User: The target is a rhodanese-related sulfurtransferase from Pseudomonadota, possibly just one domain of it: MSLKTLQEIVAETKQSLHCLTPQAASEALEGNSDALVIDVREPGEVADKRPRGTINIPRGVLEMKITDYTMDPDQPIYLHCATGGRAALAAASLEHMGFNSVSIIDCSCDDLITQIGAA

The starting design is a 90-residue minibinder: GKLEDAREALKALKEALQKQGAEEFDPKRFKDLENDIIDYFENAKEEGGEEAEKAMKKIKRKMRVILKLYPEDKQKKIKKHIDKLVELLN

Folding the sequences together gives this model.
């Protein structure tokens, strides 16, 4: 059996996730200010452009650091990255840890910034 | 009473949030927190029980999220104002 591509595993992973457009995410966040909005990109990407009101926790250390921000399994968490792939894999990992309210913002970072503004 | 104490503590918290980082200060999150705390003292606290517990849990989560927007070395100065609000909520 050959290796699955990144695109294949991301698509499979998204099937079981709560995925939002940037418009739906913007609307949800206006009514839910207790949400953590986590940017899983690398710091160099964040330095270039950053959506308003987000916290940067790079994908590679997310599980290690998330409990510094919350131990509440019902904490609303929204994940985004550059294009949605890293966010999807990160969301699956957080759900495996036991977080019950995880969503991804399935769009480009530019689209998200258009909707919620830049920092 | 406790509502006026809460308003004073909220003013102090806002000032601390602005002082510790203009870039990290999120006026929409603060306004939403402020509204929830005022509503808690005007309505949810009198209702008591499950409704008061849900309101308090959500308020504490909002305060924690606001705090975590700031770098760790700035958080101590903000947290003392958050702790005062938590005392008033109890």
């Amino acid at each position: 059996m050959s290796l699955k591509t990144l695109q294949e595993i991301v698509a499979e992973t998204k099937q079981s996730l709560h995925c939002l457009t940037p418009q739906a995410a913007s609307e949800a966040l206006e009514g839910n200010s207790d949400a953590l909005v986590i940017d899983v990109r690398e710091p160099g990407e964040v330095a270039d452009k950053r959506p308003r009101g987000t916290i940067n926790i790079p994908r590679g250390v997310l599980e290690m650091k998330i409990t510094d921000y919350t131990m509440d399994p019902d904490q609303p968490i929204y994940l985004h990255c550059a294009t949605g792939g890293r966010a999807a894999l990160a969301a699956a990992s957080l759900e495996h840890m036991g977080f019950n309210s995880v969503s991804i913002i399935d769009c480009s970072c530019d689209d998200l910034i258009t909707q919620i503004g830049a920092a | 009473g406790k509502l006026e104490d809460a308003r004073e503590a909220l003013k102090a918290l806002k000032e601390a949030l602005q002082k510790q980082g203009a870039e990290e200060f999120d006026p929409k999150r603060f306004k939403d927190l402020e509204n929830d705390i005022i509503d808690y003292f005007e309505n949810a606290k009198e209702e008591g029980g499950e409704e008061a517990e849900k309101a308090m849990k959500k308020i504490k989560r909002k305060m924690r999220v606001i705090l975590k927007l700031y770098p760790e070395d700035k958080q101590k100065k903000i947290k003392k104002h958050i702790d005062k609000l938590v005392e008033l909520l109890n």

Where does it sit?

Reply: Its second and third helices lie against the target's E30–A35 loop, the stretch around G53 and I55, and the region from D68 to P76. Every structure and binding effect here is a computed prediction, not a measurement. Each variant is compared with the reference, the best design so far.

User: Binder R29, in helix 2, hydrogen-bonds to the backbone of target S33, A35 and G53. Should I expect R29E to boost binding?

Reply: No, expect a steep decline, with no reliable pose predicted. Arginine probably donates hydrogen bonds to backbone carbonyls here, which the shorter, negative glutamate cannot do.

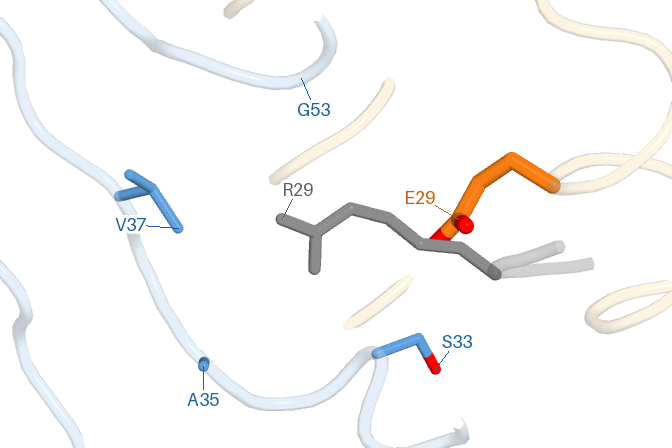
R29E beside target S33, A35 and G53, with the old side chain gray, the new one orange and target residues blue. Only one of the repeated predictions is pictured each time, with dashes for its possible hydrogen bonds; some don't hold up in repeat predictions, and the text doesn't count them.

User: L69, in binder helix 3, rests against target G53 and I55. Should I prioritize L69Q?

Reply: No, predicted binding falls, and the placement becomes uncertain. A polar amide likely suits this nonpolar patch poorly.

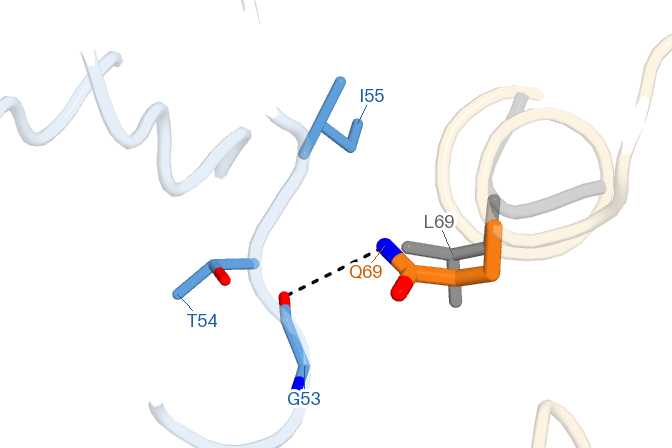
L69Q with target G53, T54 and I55.

User: R61, in binder helix 3, forms salt bridges with target D34 and D72 and touches Q75 and P76. Does R61K make the binder stickier?

Reply: No, it is predicted to be less sticky, and no dependable pose emerges. Lysine keeps the charge, but bridging both aspartates may take arginine's broad guanidinium group.

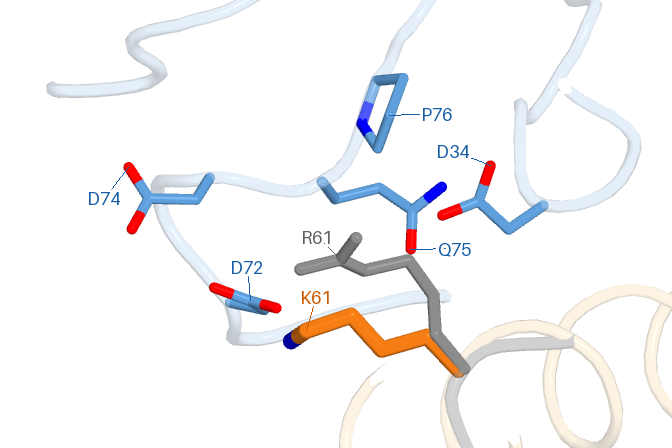
R61K laid onto the earlier design's pose, near target D34, D72, Q75 and P76.

User: K62, in binder helix 3, leans on target D34. Does K62A retain less affinity than the reference?

Reply: No, it is predicted to hold much more, and becomes the reference. Alanine touches both target S33 and D34, while binder D32 switches its hydrogen bond from target S33 to the G31 backbone. A small side chain may let the target loop settle closer.

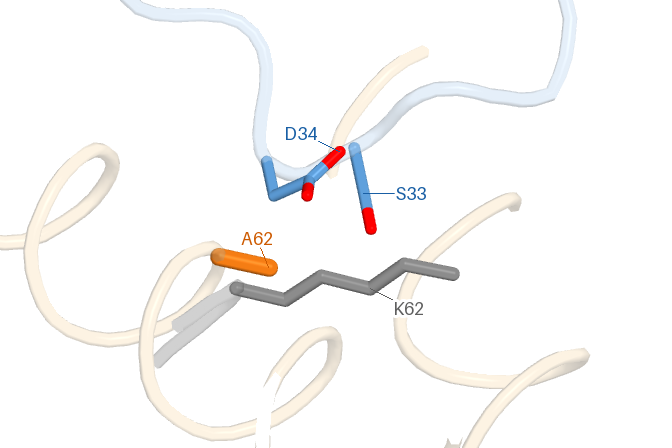
K62A against target S33 and D34.

User: A52, in binder helix 3, makes no steady target contact. Would A52G hurt the grip?

Reply: No, predicted binding holds steady. Glycine makes no contact either, and its usual cost to a helix doesn't show. The reference stays.

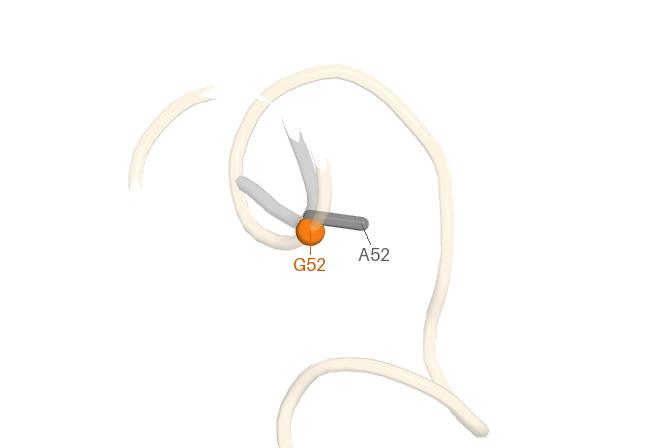
A52G, with no target residue close enough to draw.

User: K31, in binder helix 2, also lacks a lasting contact. Rate K31R: helps, hurts, or neutral?

Reply: Neutral, by prediction. Arginine grazes target E30, and the backbone of binder F25 gains a hydrogen bond to target R52, but these seem too peripheral to matter.

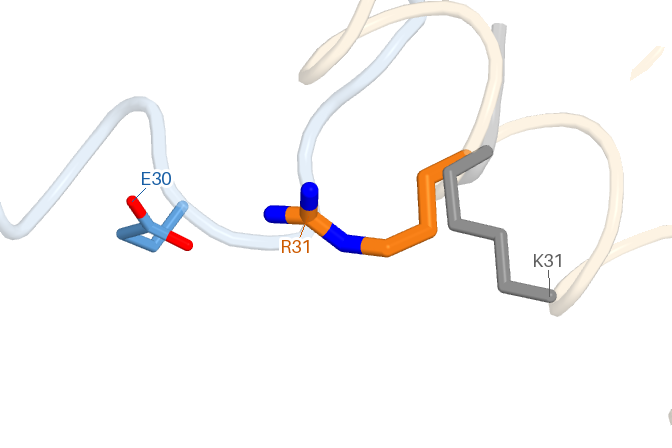
K31R near target E30.

User: R64, in binder helix 3, hydrogen-bonds to the backbone of target D68 and Y69 and lies against Y69. Should I expect R64H to boost binding?

Reply: No, expect no change. Histidine keeps only the hydrogen bond to target Y69, suggesting the other contacts are dispensable.

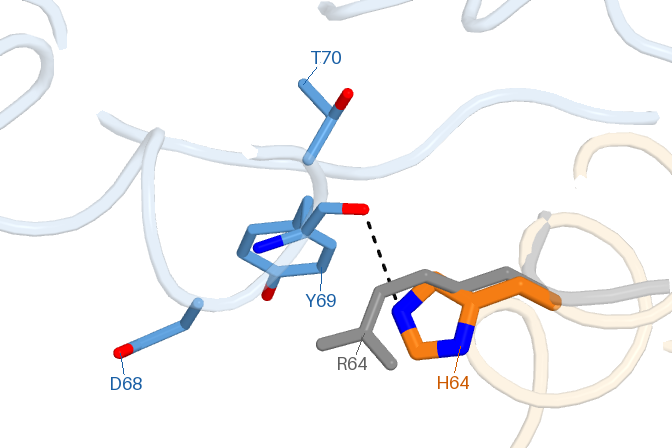
R64H with target D68, Y69 and T70.

User: K14, in binder helix 1, has no steady target contact. Should I prioritize K14E?

Reply: Yes, predicted binding rises, and the reference now carries K62A/K14E. Glutamate makes no steady contact either, so the contacts don't explain the gain.

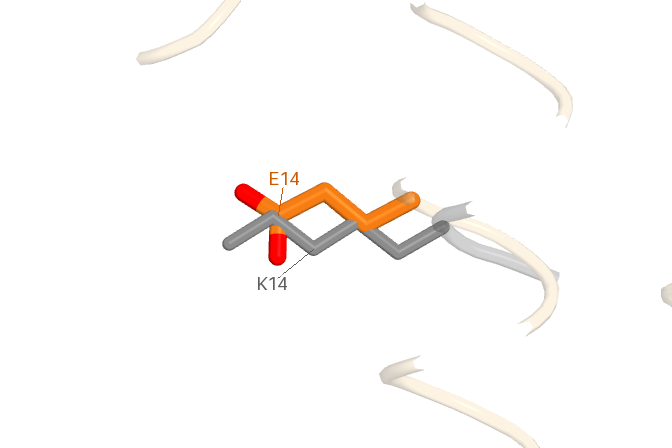
K14E, with no target residue within drawing range.

User: D32, in binder helix 2, hydrogen-bonds to the target's G31 backbone and touches G31 and S33. Does D32N make the binder stickier?

Reply: No, less sticky in the prediction. Asparagine keeps the packing but bonds to the target's E30 backbone instead, and binder L69 loses touch with target T54. The carboxylate may hold the loop in a better position.

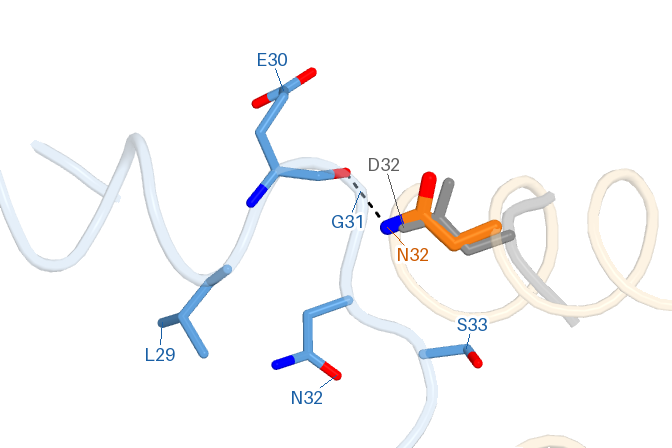
D32N beside the target's L29–S33 stretch.

User: I38, in binder helix 2, doesn't steadily touch the target. Does I38V retain less affinity than the reference?

Reply: No, it should retain about the same. Valine also stays off the target, and the lost carbon appears to be tolerated.

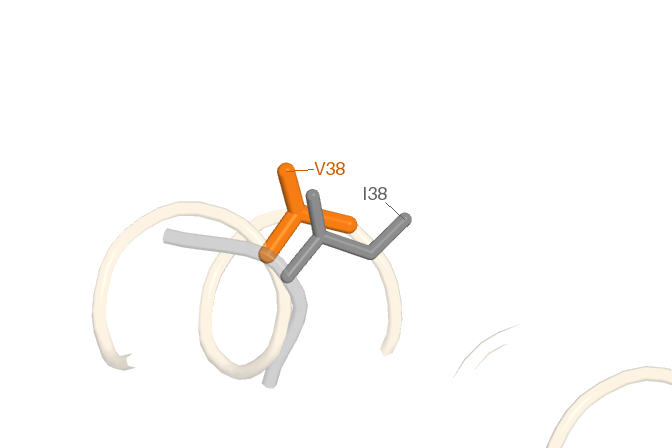
I38V, with no target residue near enough to show.

User: P27, in binder helix 2, just brushes target R52. Would P27Q hurt the grip?

Reply: No, modelled binding holds steady. Glutamine makes no lasting contact. Binder D26 gains a salt bridge with target R52, and binder K28 rests against R52, without evident benefit.

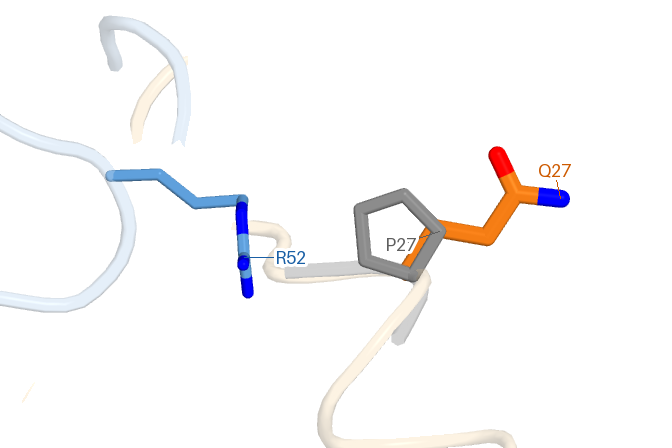
P27Q near target R52.

User: K58, in binder helix 3, hydrogen-bonds to the target's G31 backbone and lies against D34. Rate K58I: helps, hurts, or neutral?

Reply: It is predicted to hurt badly. Isoleucine still touches target D34 but loses the hydrogen bond, while binder R61 and L69 lose contact with target P76 and T54, respectively. This acidic loop likely favors lysine's reach and charged tip.

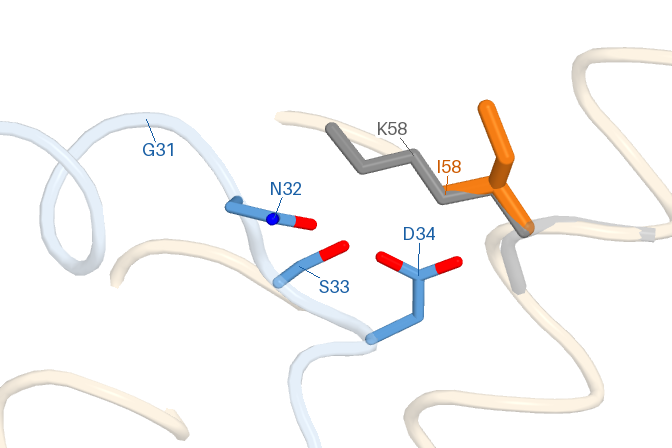
K58I with target G31, N32, S33 and D34.

User: Back to binder P27 and its light contact with target R52. Should I expect P27E to boost binding?

Reply: No, expect little change. Despite its opposite charge, glutamate forms no steady pair with target R52. Binder D26 does, as with P27Q, so this edge seems to add little.

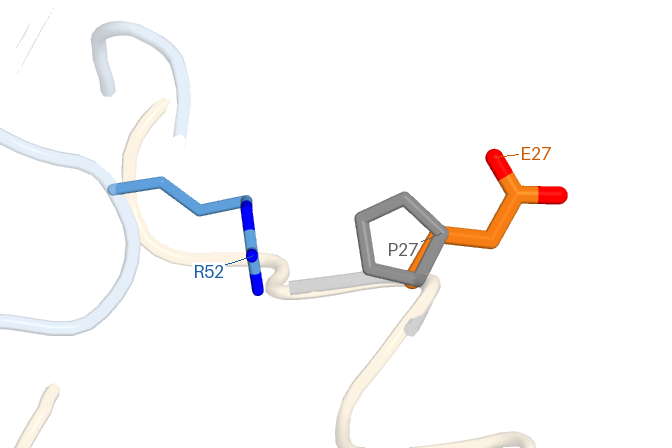
P27E near target R52.

User: E23, in a binder loop, rests on target A119. Should I prioritize E23D?

Reply: No particular reason, as predicted binding is unchanged. The shorter aspartate only skims target R52 and A119, so that packing is probably minor.

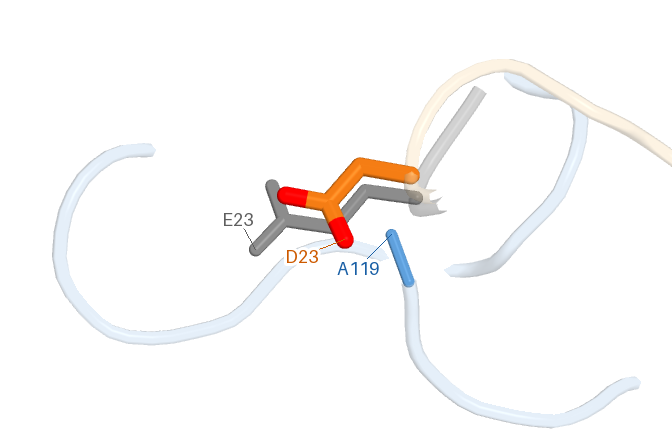
E23D near target A119.

User: A62, in binder helix 3, sits against target S33 and D34. Does A62K make the binder stickier?

Reply: No, it is predicted to be far less sticky. Lysine touches only target D34, and two hydrogen bonds go: binder D32 to target G31, and binder D36 to target S33. D32 returns to S33. This mirrors K62A, now with E14 present, and supports the idea that lysine crowds the loop.

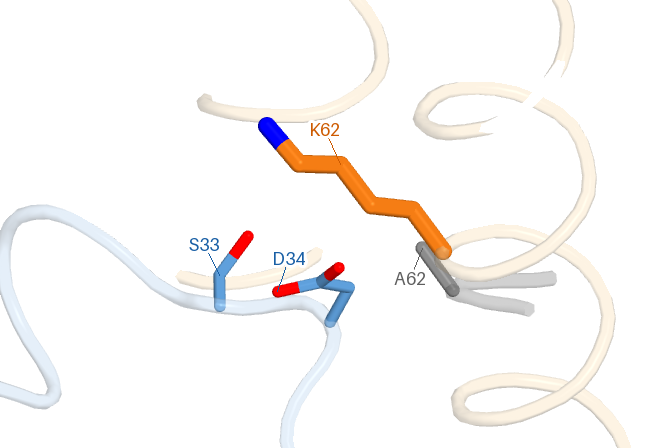
A62K against target S33 and D34.

User: Binder L69 now contacts target G53, T54 and I55. Does L69N retain less affinity than the reference?

Reply: Yes, much less is predicted, with no trustworthy pose. Asparagine is close to leucine in size, so, as with glutamine, polarity is the likely problem.

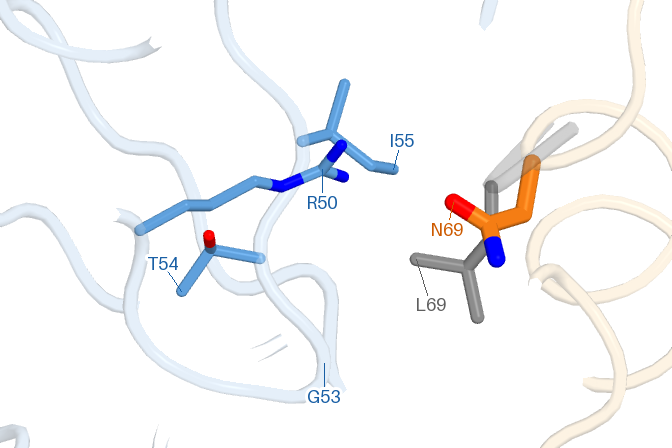
L69N with target R50, G53, T54 and I55.

User: With that same leucine on target G53, T54 and I55, would L69F hurt the grip?

Reply: Yes, it is expected to weaken binding. Phenylalanine keeps target G53 and I55 but not T54, and binder E23 leaves target A119. The ring is nonpolar but perhaps too bulky.

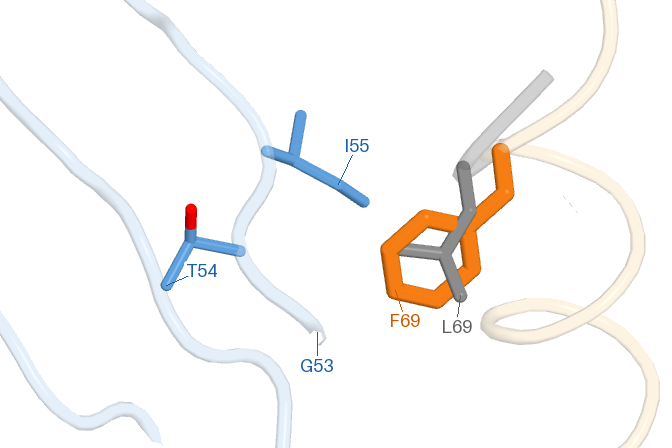
L69F with target G53, T54 and I55.

User: For the same leucine and patch, rate L69I: helps, hurts, or neutral?

Reply: Neutral in the prediction, so leucine stays. Isoleucine also touches target G53 and I55 without T54, so losing T54 alone is unlikely to explain the phenylalanine result. A medium aliphatic side chain seems to be what fits.

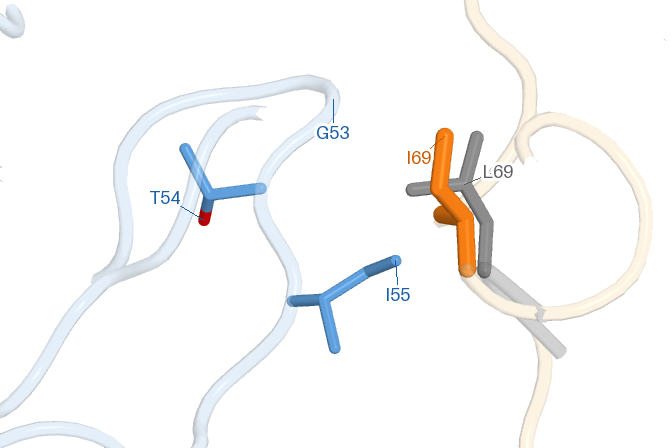
L69I with target G53, T54 and I55.

User: D36, in binder helix 2, hydrogen-bonds to target S33. Should I expect D36W to boost binding?

Reply: No, expect a decline. Tryptophan spreads over target G31, N32 and S33 but gives up that bond. Binder K58 also loses its bond to target G31, and binder A62 its contact with S33. The ring probably disturbs the loop's fit.

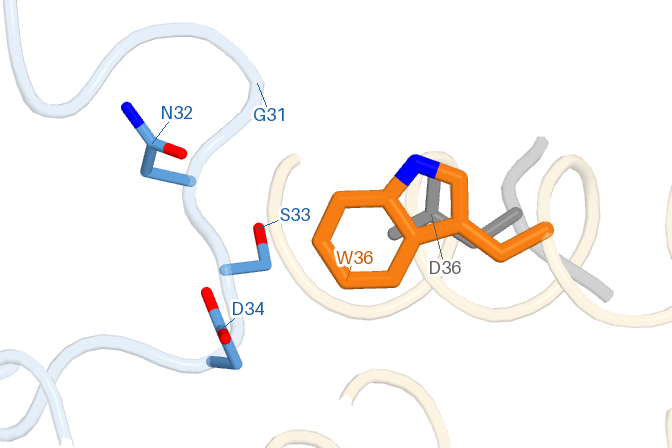
D36W with target G31, N32, S33 and D34.

User: Which design comes out best?

Reply: K62A/K14E, predicted to bind far better than the start, with a confidently modelled interface: GKLEDAREALKALEEALQKQGAEEFDPKRFKDLENDIIDYFENAKEEGGEEAEKAMKKIKRAMRVILKLYPEDKQKKIKKHIDKLVELLN

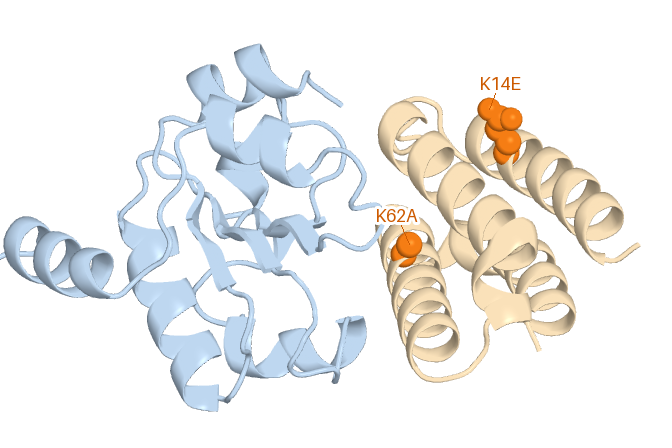
The final complex, target pale blue and binder pale orange, with side chains that differ from the start as orange spheres.

User: What does this target want from a binder?

Reply: The predictions favor a close, polar fit around the target's G31–A35 loop. On the binder, that means R29 and K58 bonding to target backbone, aspartates at 32 and 36, and a small alanine at 62. They also favor binder R61 bridging target D34 and D72, and leucine or isoleucine at binder position 69 against target G53 and I55. Binder E14 is favored for reasons the contacts don't reveal, while positions 23, 27, 31, 38, 52 and 64 tolerate the mutations tried.

On the binder, the predictions argue against reversing the charge at 29, lysine at 61 or 62, asparagine at 32, trading the hydrogen bonds at 36 or 58 for hydrophobic packing, and an amide or a bulky ring at 69.